Substitutions in a minibinder for a mycobacterial DUF4352 protein

A glutamine on a loop of the target touches two binder helices at once. Beside it, small and nonpolar side chains form a patch bordered by charged residues. The target is a DUF4352 domain-containing protein from Mycobacteriaceae, possibly a single domain of it, and the binder is an 85-residue helical minibinder. No design here has been made or tested, and all structures and binding effects are computed.

Target sequence: MSERSSISSVISAARMATTGDPVDDGSLRFVVTSVGKANMQSDPQPAGVYFIADVNVTNMGKEPRSFDVQNQKLINAAGRKYAAMSADVVAAKLETKTVVVKPGEVIEVAMRFDVPREPKVTEIELHESPTSAGAKVRL

Starting binder: MNPFQVLQAELDALFQALRAGTLSLDELEERYEAIDSQTEEDYKEYKAAGAFDPSVLFQSSELRFNLQSFPRQLQRKREAERAAQ

The glutamine is target Gln41, which meets binder helices 1 and 3. Helix 3 runs across the patch around target Ala38, Met40, Ile52 and Ala110, while helix 2 reaches target Val90, Lys93 and Glu108. Substitutions are always in the binder, and each round is built on the best design so far, initially the starting binder.

Round 1 sets D12N+D36E+R72E against the starting binder, and predicted binding is about equivalent. In helix 1, Asn12 keeps the aspartate's hydrogen bond to target Gln41. Glu36 in helix 2 loses the salt bridge to target Lys93, and Glu72 in helix 3 loses the one to target Glu95, though it also removes a positive charge near target Arg112. These bridges seem dispensable, unless the changes offset each other. The set is not kept.

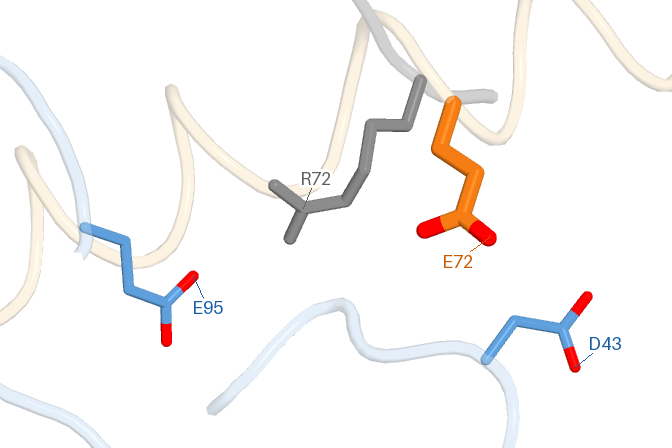
R72E with target Asp43 and Glu95, showing the old side chain in gray, the new one in orange and target residues in blue. Here and below, any dashes link polar atoms that lie close in one sampled model; the description keeps to bonds found in a majority of the models.

In round 2, the binder bearing A13E+L57T+S69N is predicted to engage the target about as tightly as the best design so far. Binder position 13 has no lasting contact either way. In helix 3, Thr57 rests against target Asp54 as leucine does, and Asn69 preserves serine's hydrogen bond to the backbone of target Gln41. The interface is much the same, and the starting binder stays.

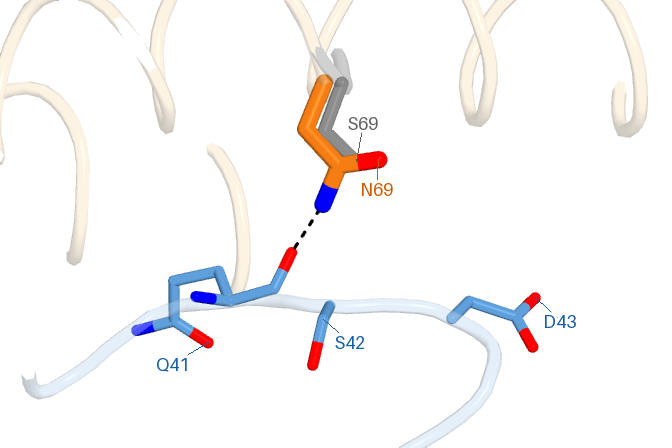
S69N with target Gln41, Ser42 and Asp43.

Round 3 evaluates F58Y, which greatly hurts predicted binding. Binder Phe58, in helix 3, lies over target Gly36, Lys37, Ala38 and Ile52. Tyrosine hydrogen bonds to the backbone of Lys37 and Ala38, but of that snug fit it retains only Gly36, and binder Glu62 also leaves target Ile52. The new polar bonds apparently cannot repay the lost nonpolar contact. The substitution is dropped.

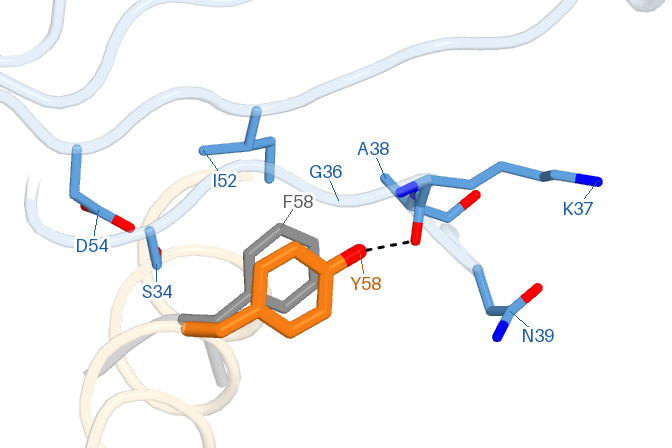
F58Y with target Gly36, Lys37, Ala38 and Ile52.

Carrying N66K in round 4, the modelled complex appears less stable than the best design so far. Binder Asn66, in helix 3, touches target Met40 and Gln41 and hydrogen bonds to the Gln41 backbone. Lysine keeps only Met40, and binder Asp12, Phe15 and Ser69 lose Gln41 too, with Ser69 turning to the backbone of target Asp43. The long cationic side chain probably unsettles the arrangement around this loop. Asn66 stays.

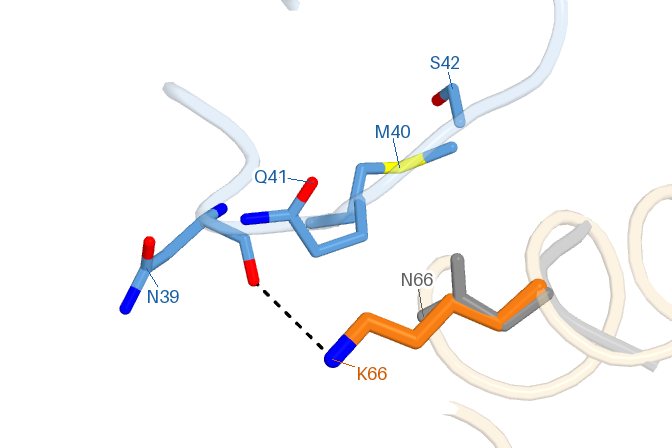
N66K with target Met40, Gln41 and Ser42.

Round 5 compares E40D with the best design so far and gives a prediction of no real change. The shorter acid in helix 2 still forms the salt bridge with target Lys93 and now lies against it as well. Binder Arg64 loses its bridge to target Asp88, with no evident net cost. Either acid seems to serve at position 40, and glutamate is retained.

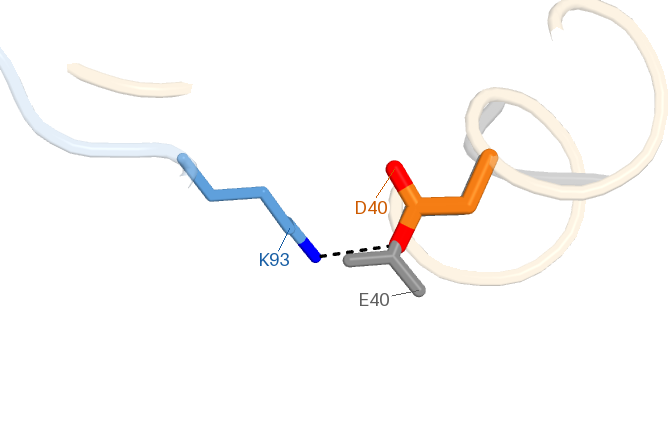
E40D with target Lys93.

In round 6, the binder bearing F15Y+F58K+N66S is expected to hold the target far less tightly. Tyr15 still leans on target Gln41. Lys58 reaches target Gly36 and Lys37 but gives up Ala38 and Ile52, and the short Ser66 only grazes target Met40 and Gln41. Binder Asp12 and Ser69 also lose their hydrogen bonds to Gln41. Positions 58 and 66 are both plausible causes, and the set is discarded without separating them.

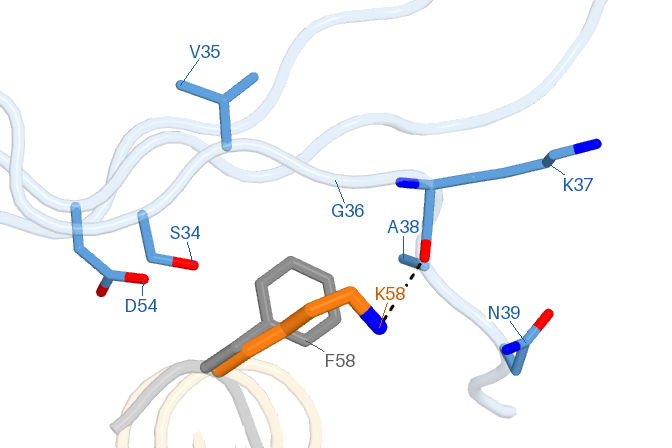
F58K with target Gly36, Lys37 and Ala38.

Round 7 evaluates Q8G+D36A+N66Q, which hurts predicted binding. Binder position 8 has no steady contact, although glycine can weaken a helix, and Ala36 cannot pair with target Lys93. Gln66 reproduces the asparagine's contacts, yet binder Asp12 and Ser69 again lose their bonds to target Gln41, and binder Phe65 leaves target Glu95. The longer amide may shift the loop, but its share of the loss is unknown. Nothing is carried forward.

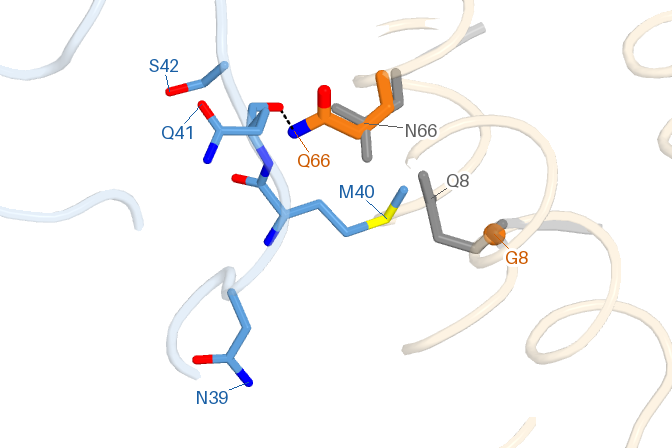
N66Q and Q8G, with target Met40, Gln41 and Ser42.

Carrying R64L in round 8, the modelled complex appears much less stable. Binder Arg64, in helix 3, pairs with target Asp88 and lies along target Val90, while leucine hardly reaches either. Binder Phe58 and Phe65 also slip from target Lys37 and Met111, respectively. Rounds 1 and 5 each lose one of the arginine's contacts without a net penalty, so losing both its reach and its charge may be what matters. Arg64 stays.

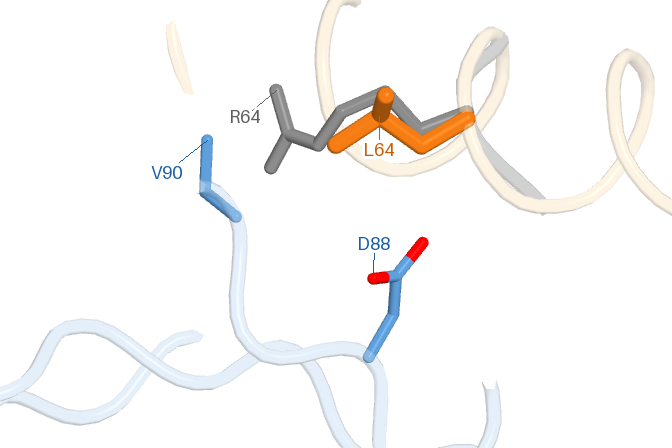
R64L with target Asp88 and Val90.

Round 9 sets Y43F+L57M+F58V against the best design so far, and the prediction is weaker binding. Phe43, in helix 2, keeps target Val90 but lacks the hydroxyl that bonds to target Glu108. Met57 still meets target Asp54, while the small Val58 touches only target Gly36. A poorly covered patch at position 58 would fit the earlier rounds, though the missing hydroxyl may contribute. The set is dropped.

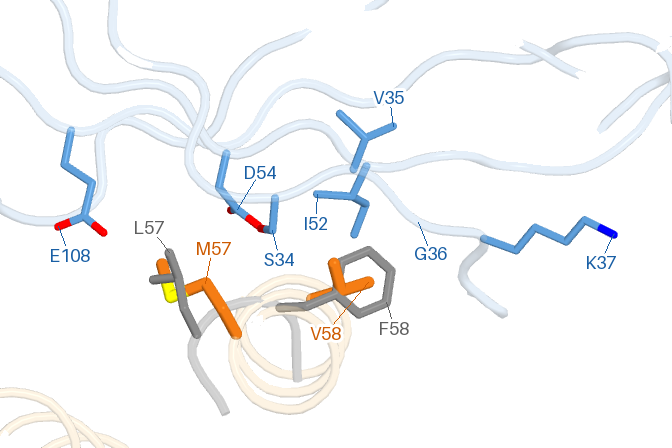
F58V and L57M with target Gly36, Ile52 and Asp54.

In round 10, the binder bearing S61H+E62D+S69N is predicted to engage the target far less tightly. No reliable bound arrangement emerges, so the new contacts cannot be read. In the parent, binder Ser61 hydrogen bonds to target Asp54, and Glu62 spans target Ala38, Asn39 and Ile52. Since S69N is tolerated in round 2, suspicion falls on a bulky histidine or a shortened acid in the middle of helix 3. The starting binder stays.

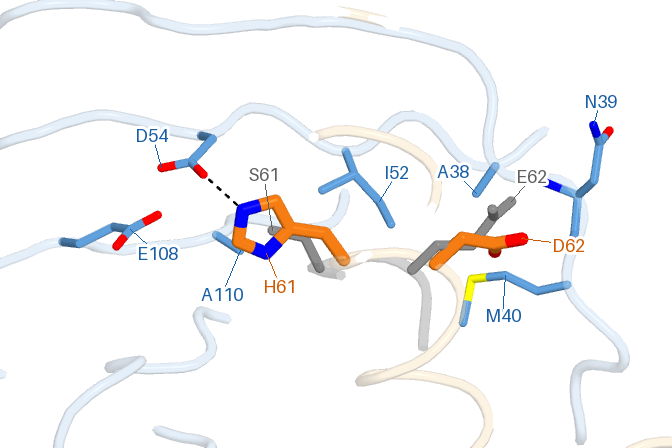
E62D and S61H with target Ala38, Asn39, Ile52 and Asp54.

Round 11 evaluates N66D, which helps predicted binding. Aspartate has nearly the shape of asparagine and keeps the contacts with target Met40 and Gln41, including the backbone hydrogen bond. Binder Phe65 loses target Met111, and binder Ser69 loses its bond to Gln41, so the contacts do not explain the gain. A carboxylate may simply be a better partner for the loop's backbone NH groups. This becomes the best design so far.

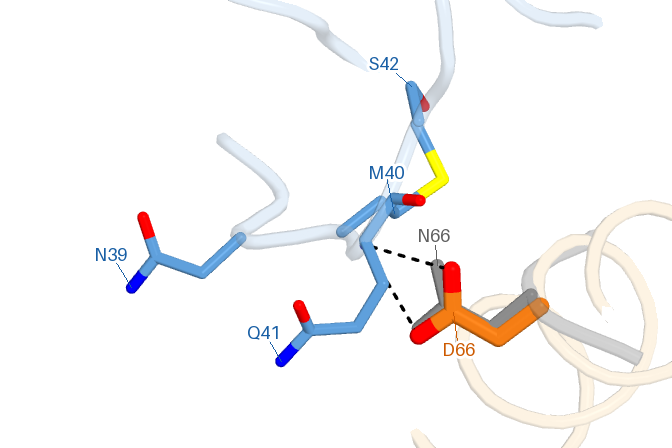
N66D with target Met40, Gln41 and Ser42.

Carrying D12N+Q68H+S69D in round 12, the modelled complex appears more stable than the best design so far. In helix 3, His68 keeps glutamine's hydrogen bond to target Asp88 and spreads its ring across Asp88, Lys93, Leu94 and Glu95. Asp69 settles against target Ser42 and bonds to the backbone of target Asp43, despite the nearby like charge. Asn12 trades a hydrogen bond for simple contact with target Gln41, and binder Asp66 gains the backbone of target Ser42. The broader fit probably helps, and all three are carried forward without individual credit.

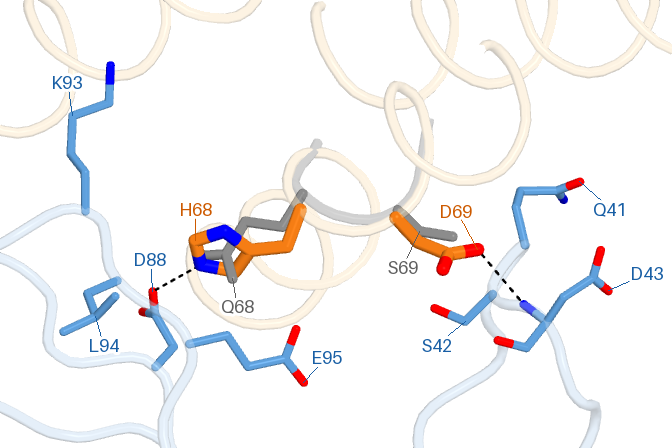
Q68H and S69D with target Ser42, Asp43, Asp88, Lys93, Leu94 and Glu95.

Round 13 compares R72K with the best design so far, and computed binding is about the same. Lysine forms the same salt bridge to target Glu95 as arginine. Together with round 1, this suggests that the position asks little of its side chain. Arg72 is retained.

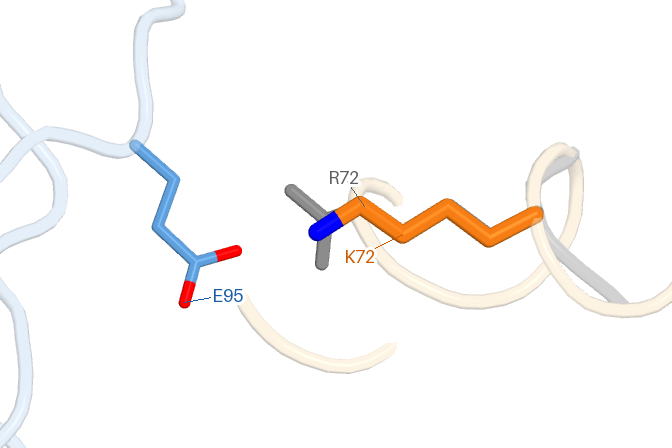
R72K with target Glu95.

In round 14, the binder bearing L57I is expected to hold the target about as tightly as before. Isoleucine sits against target Asp54, as leucine, threonine and methionine all do. This contact seems to need no particular shape, and Leu57 stays.

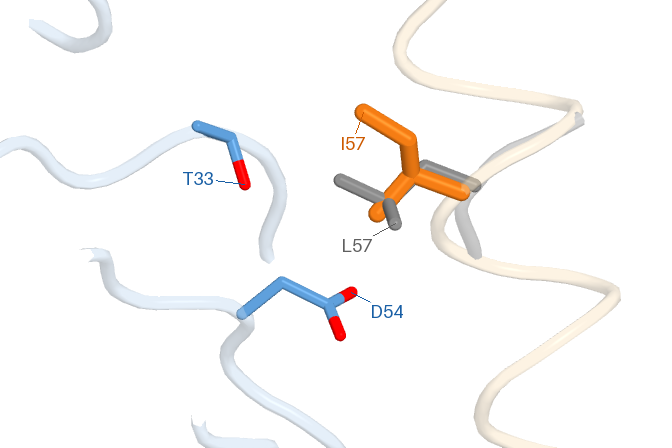
L57I with target Thr33 and Asp54.

Round 15 evaluates F65L, which sharply hurts predicted binding. Binder Phe65, in helix 3, sits among target Met40, Ile52, Ala87, Asp88, Glu95, Ala110, Met111 and Arg112. Leucine reaches only Ile52, Asp88 and Glu95. It is still hydrophobic, so the loss likely reflects a side chain too small to fill a site that suits a broad, flat ring. Phe65 stays.

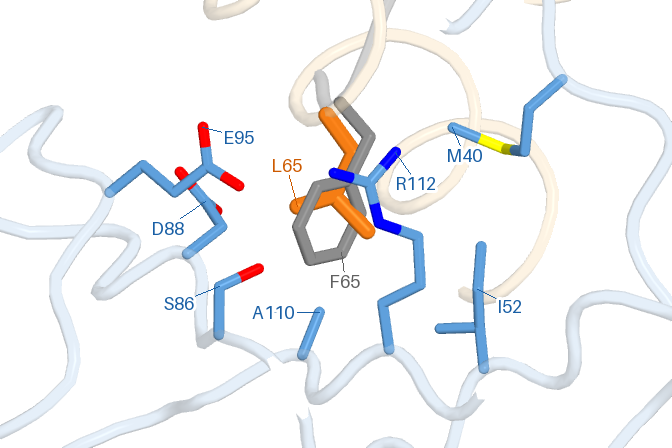
F65L with target Met40, Ile52, Asp88, Glu95, Ala110 and Arg112.

Carrying G21D+Q59D+E62V in round 16, the modelled complex appears more stable. Neither Asp21, in a binder loop, nor Asp59, in helix 3, has a lasting target contact. Val62 gives up glutamate's contact with target Ile52 and its bond to the Asn39 backbone, and nestles against target Ala38 and Met40. Replacing a charge with a nonpolar group on this patch is a plausible source of the gain, although the aspartates could act indirectly. All three join the best design so far.

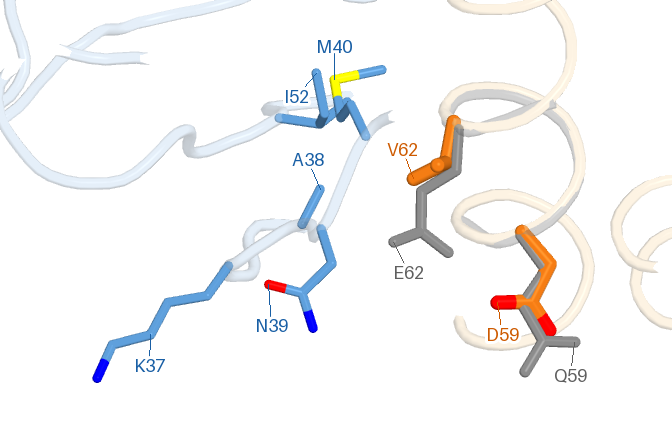
E62V and Q59D with target Ala38, Asn39, Met40 and Ile52.

Round 17 sets D69R against the best design so far, and predicted binding is worse. Arginine keeps target Ser42 and gains a salt bridge to target Glu95, but it loses the bond to the Asp43 backbone and comes close to the positive target Arg112. Binder Arg19 and Gln73 each lose a hydrogen bond to target Gln41. A short polar side chain seems to suit the loop better, and Asp69 stays.

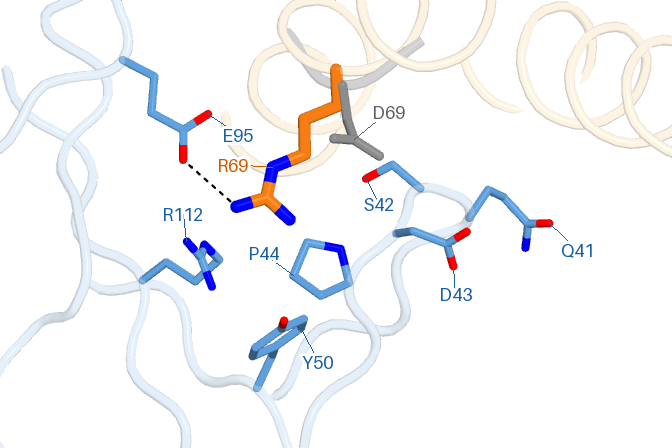
D69R with target Gln41, Ser42, Asp43, Glu95 and Arg112.

In round 18, the binder bearing D66N+H68I+R72Q is predicted to engage the target less tightly. Asn66 loses aspartate's hydrogen bonds to target Ser42. Ile68 cannot hydrogen bond to target Asp88 and no longer covers Lys93 or Leu94, while Gln72 only brushes target Glu95. Binder Asp69 gains a bridge to target Arg112 but also nears Glu95. The result agrees with round 11, though the reversal at 66 need not be the whole cause. The set is dropped.

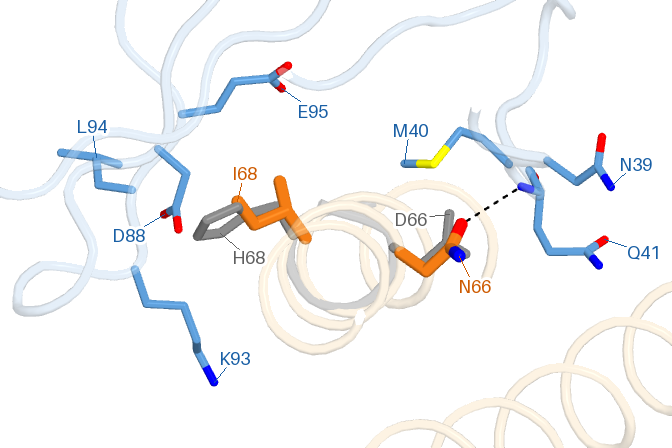
D66N and H68I with target Met40, Gln41, Asp88, Lys93, Leu94 and Glu95.

Round 19 evaluates V62E+F65L+H68Y, which greatly hurts predicted binding. Glu62 returns to its earlier contacts, and Leu65 touches only target Met40, Ile52 and Asp88. Tyr68 keeps histidine's contacts and adds hydrogen bonds to the backbone of target Lys93 and Leu94, while binder Asp66 loses its bonds to target Ser42. F65L alone causes a large drop in round 15, so this result says little about tyrosine at 68. The set is not kept.

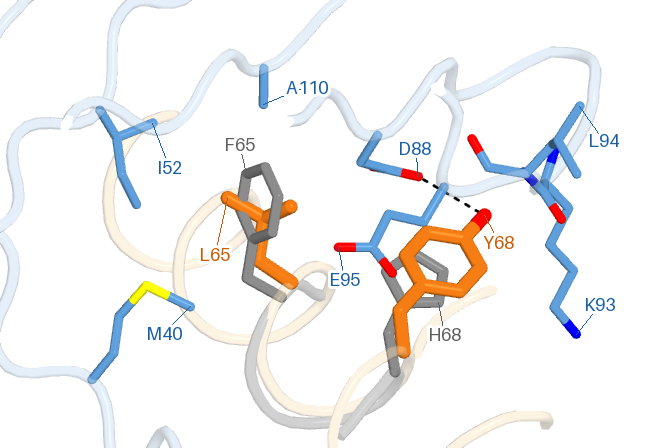
F65L and H68Y with target Met40, Ile52, Asp88, Lys93, Leu94 and Glu95.

The best design overall comes from round 16 and carries D12N+G21D+Q59D+E62V+N66D+Q68H+S69D. It is predicted to bind far better than the starting binder, with a confidently modelled interface.

Final binder: MNPFQVLQAELNALFQALRADTLSLDELEERYEAIDSQTEEDYKEYKAAGAFDPSVLFDSSVLRFDLHDFPRQLQRKREAERAAQ

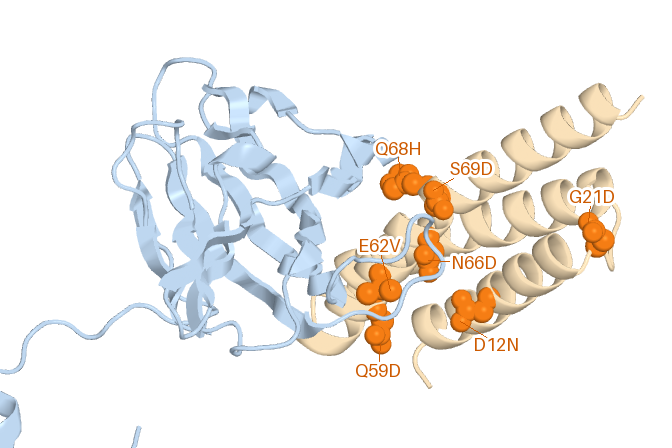
The final complex, with the target in pale blue, the binder in pale orange and the side chains that differ from the start as orange spheres.

The predictions favor an interface carried by binder helix 3. Its core is phenylalanine at 58 and 65, on either side of target Ile52, with arginine at 64 reaching target Asp88 and Val90. At the target loop from Met40 to Asp43, they favor aspartate at binder position 66 and a short polar residue at 69. Valine at 62, against target Ala38 and Met40, and histidine at 68, beside target Asp88, also belong to the favored design, though each is supported only in combination. Binder positions 12, 36, 40, 57 and 72 appear more forgiving.

The predictions argue against shrinking either phenylalanine, adding polarity at 58, replacing Arg64 with a short nonpolar residue, or placing long cationic side chains at 66 or 69. Combining a bulky residue at 61 with a short acid at 62 also looks risky. On this target, a new hydrogen bond or salt bridge is not expected to pay off if it costs nonpolar contact in the core or disturbs the hold on target Gln41.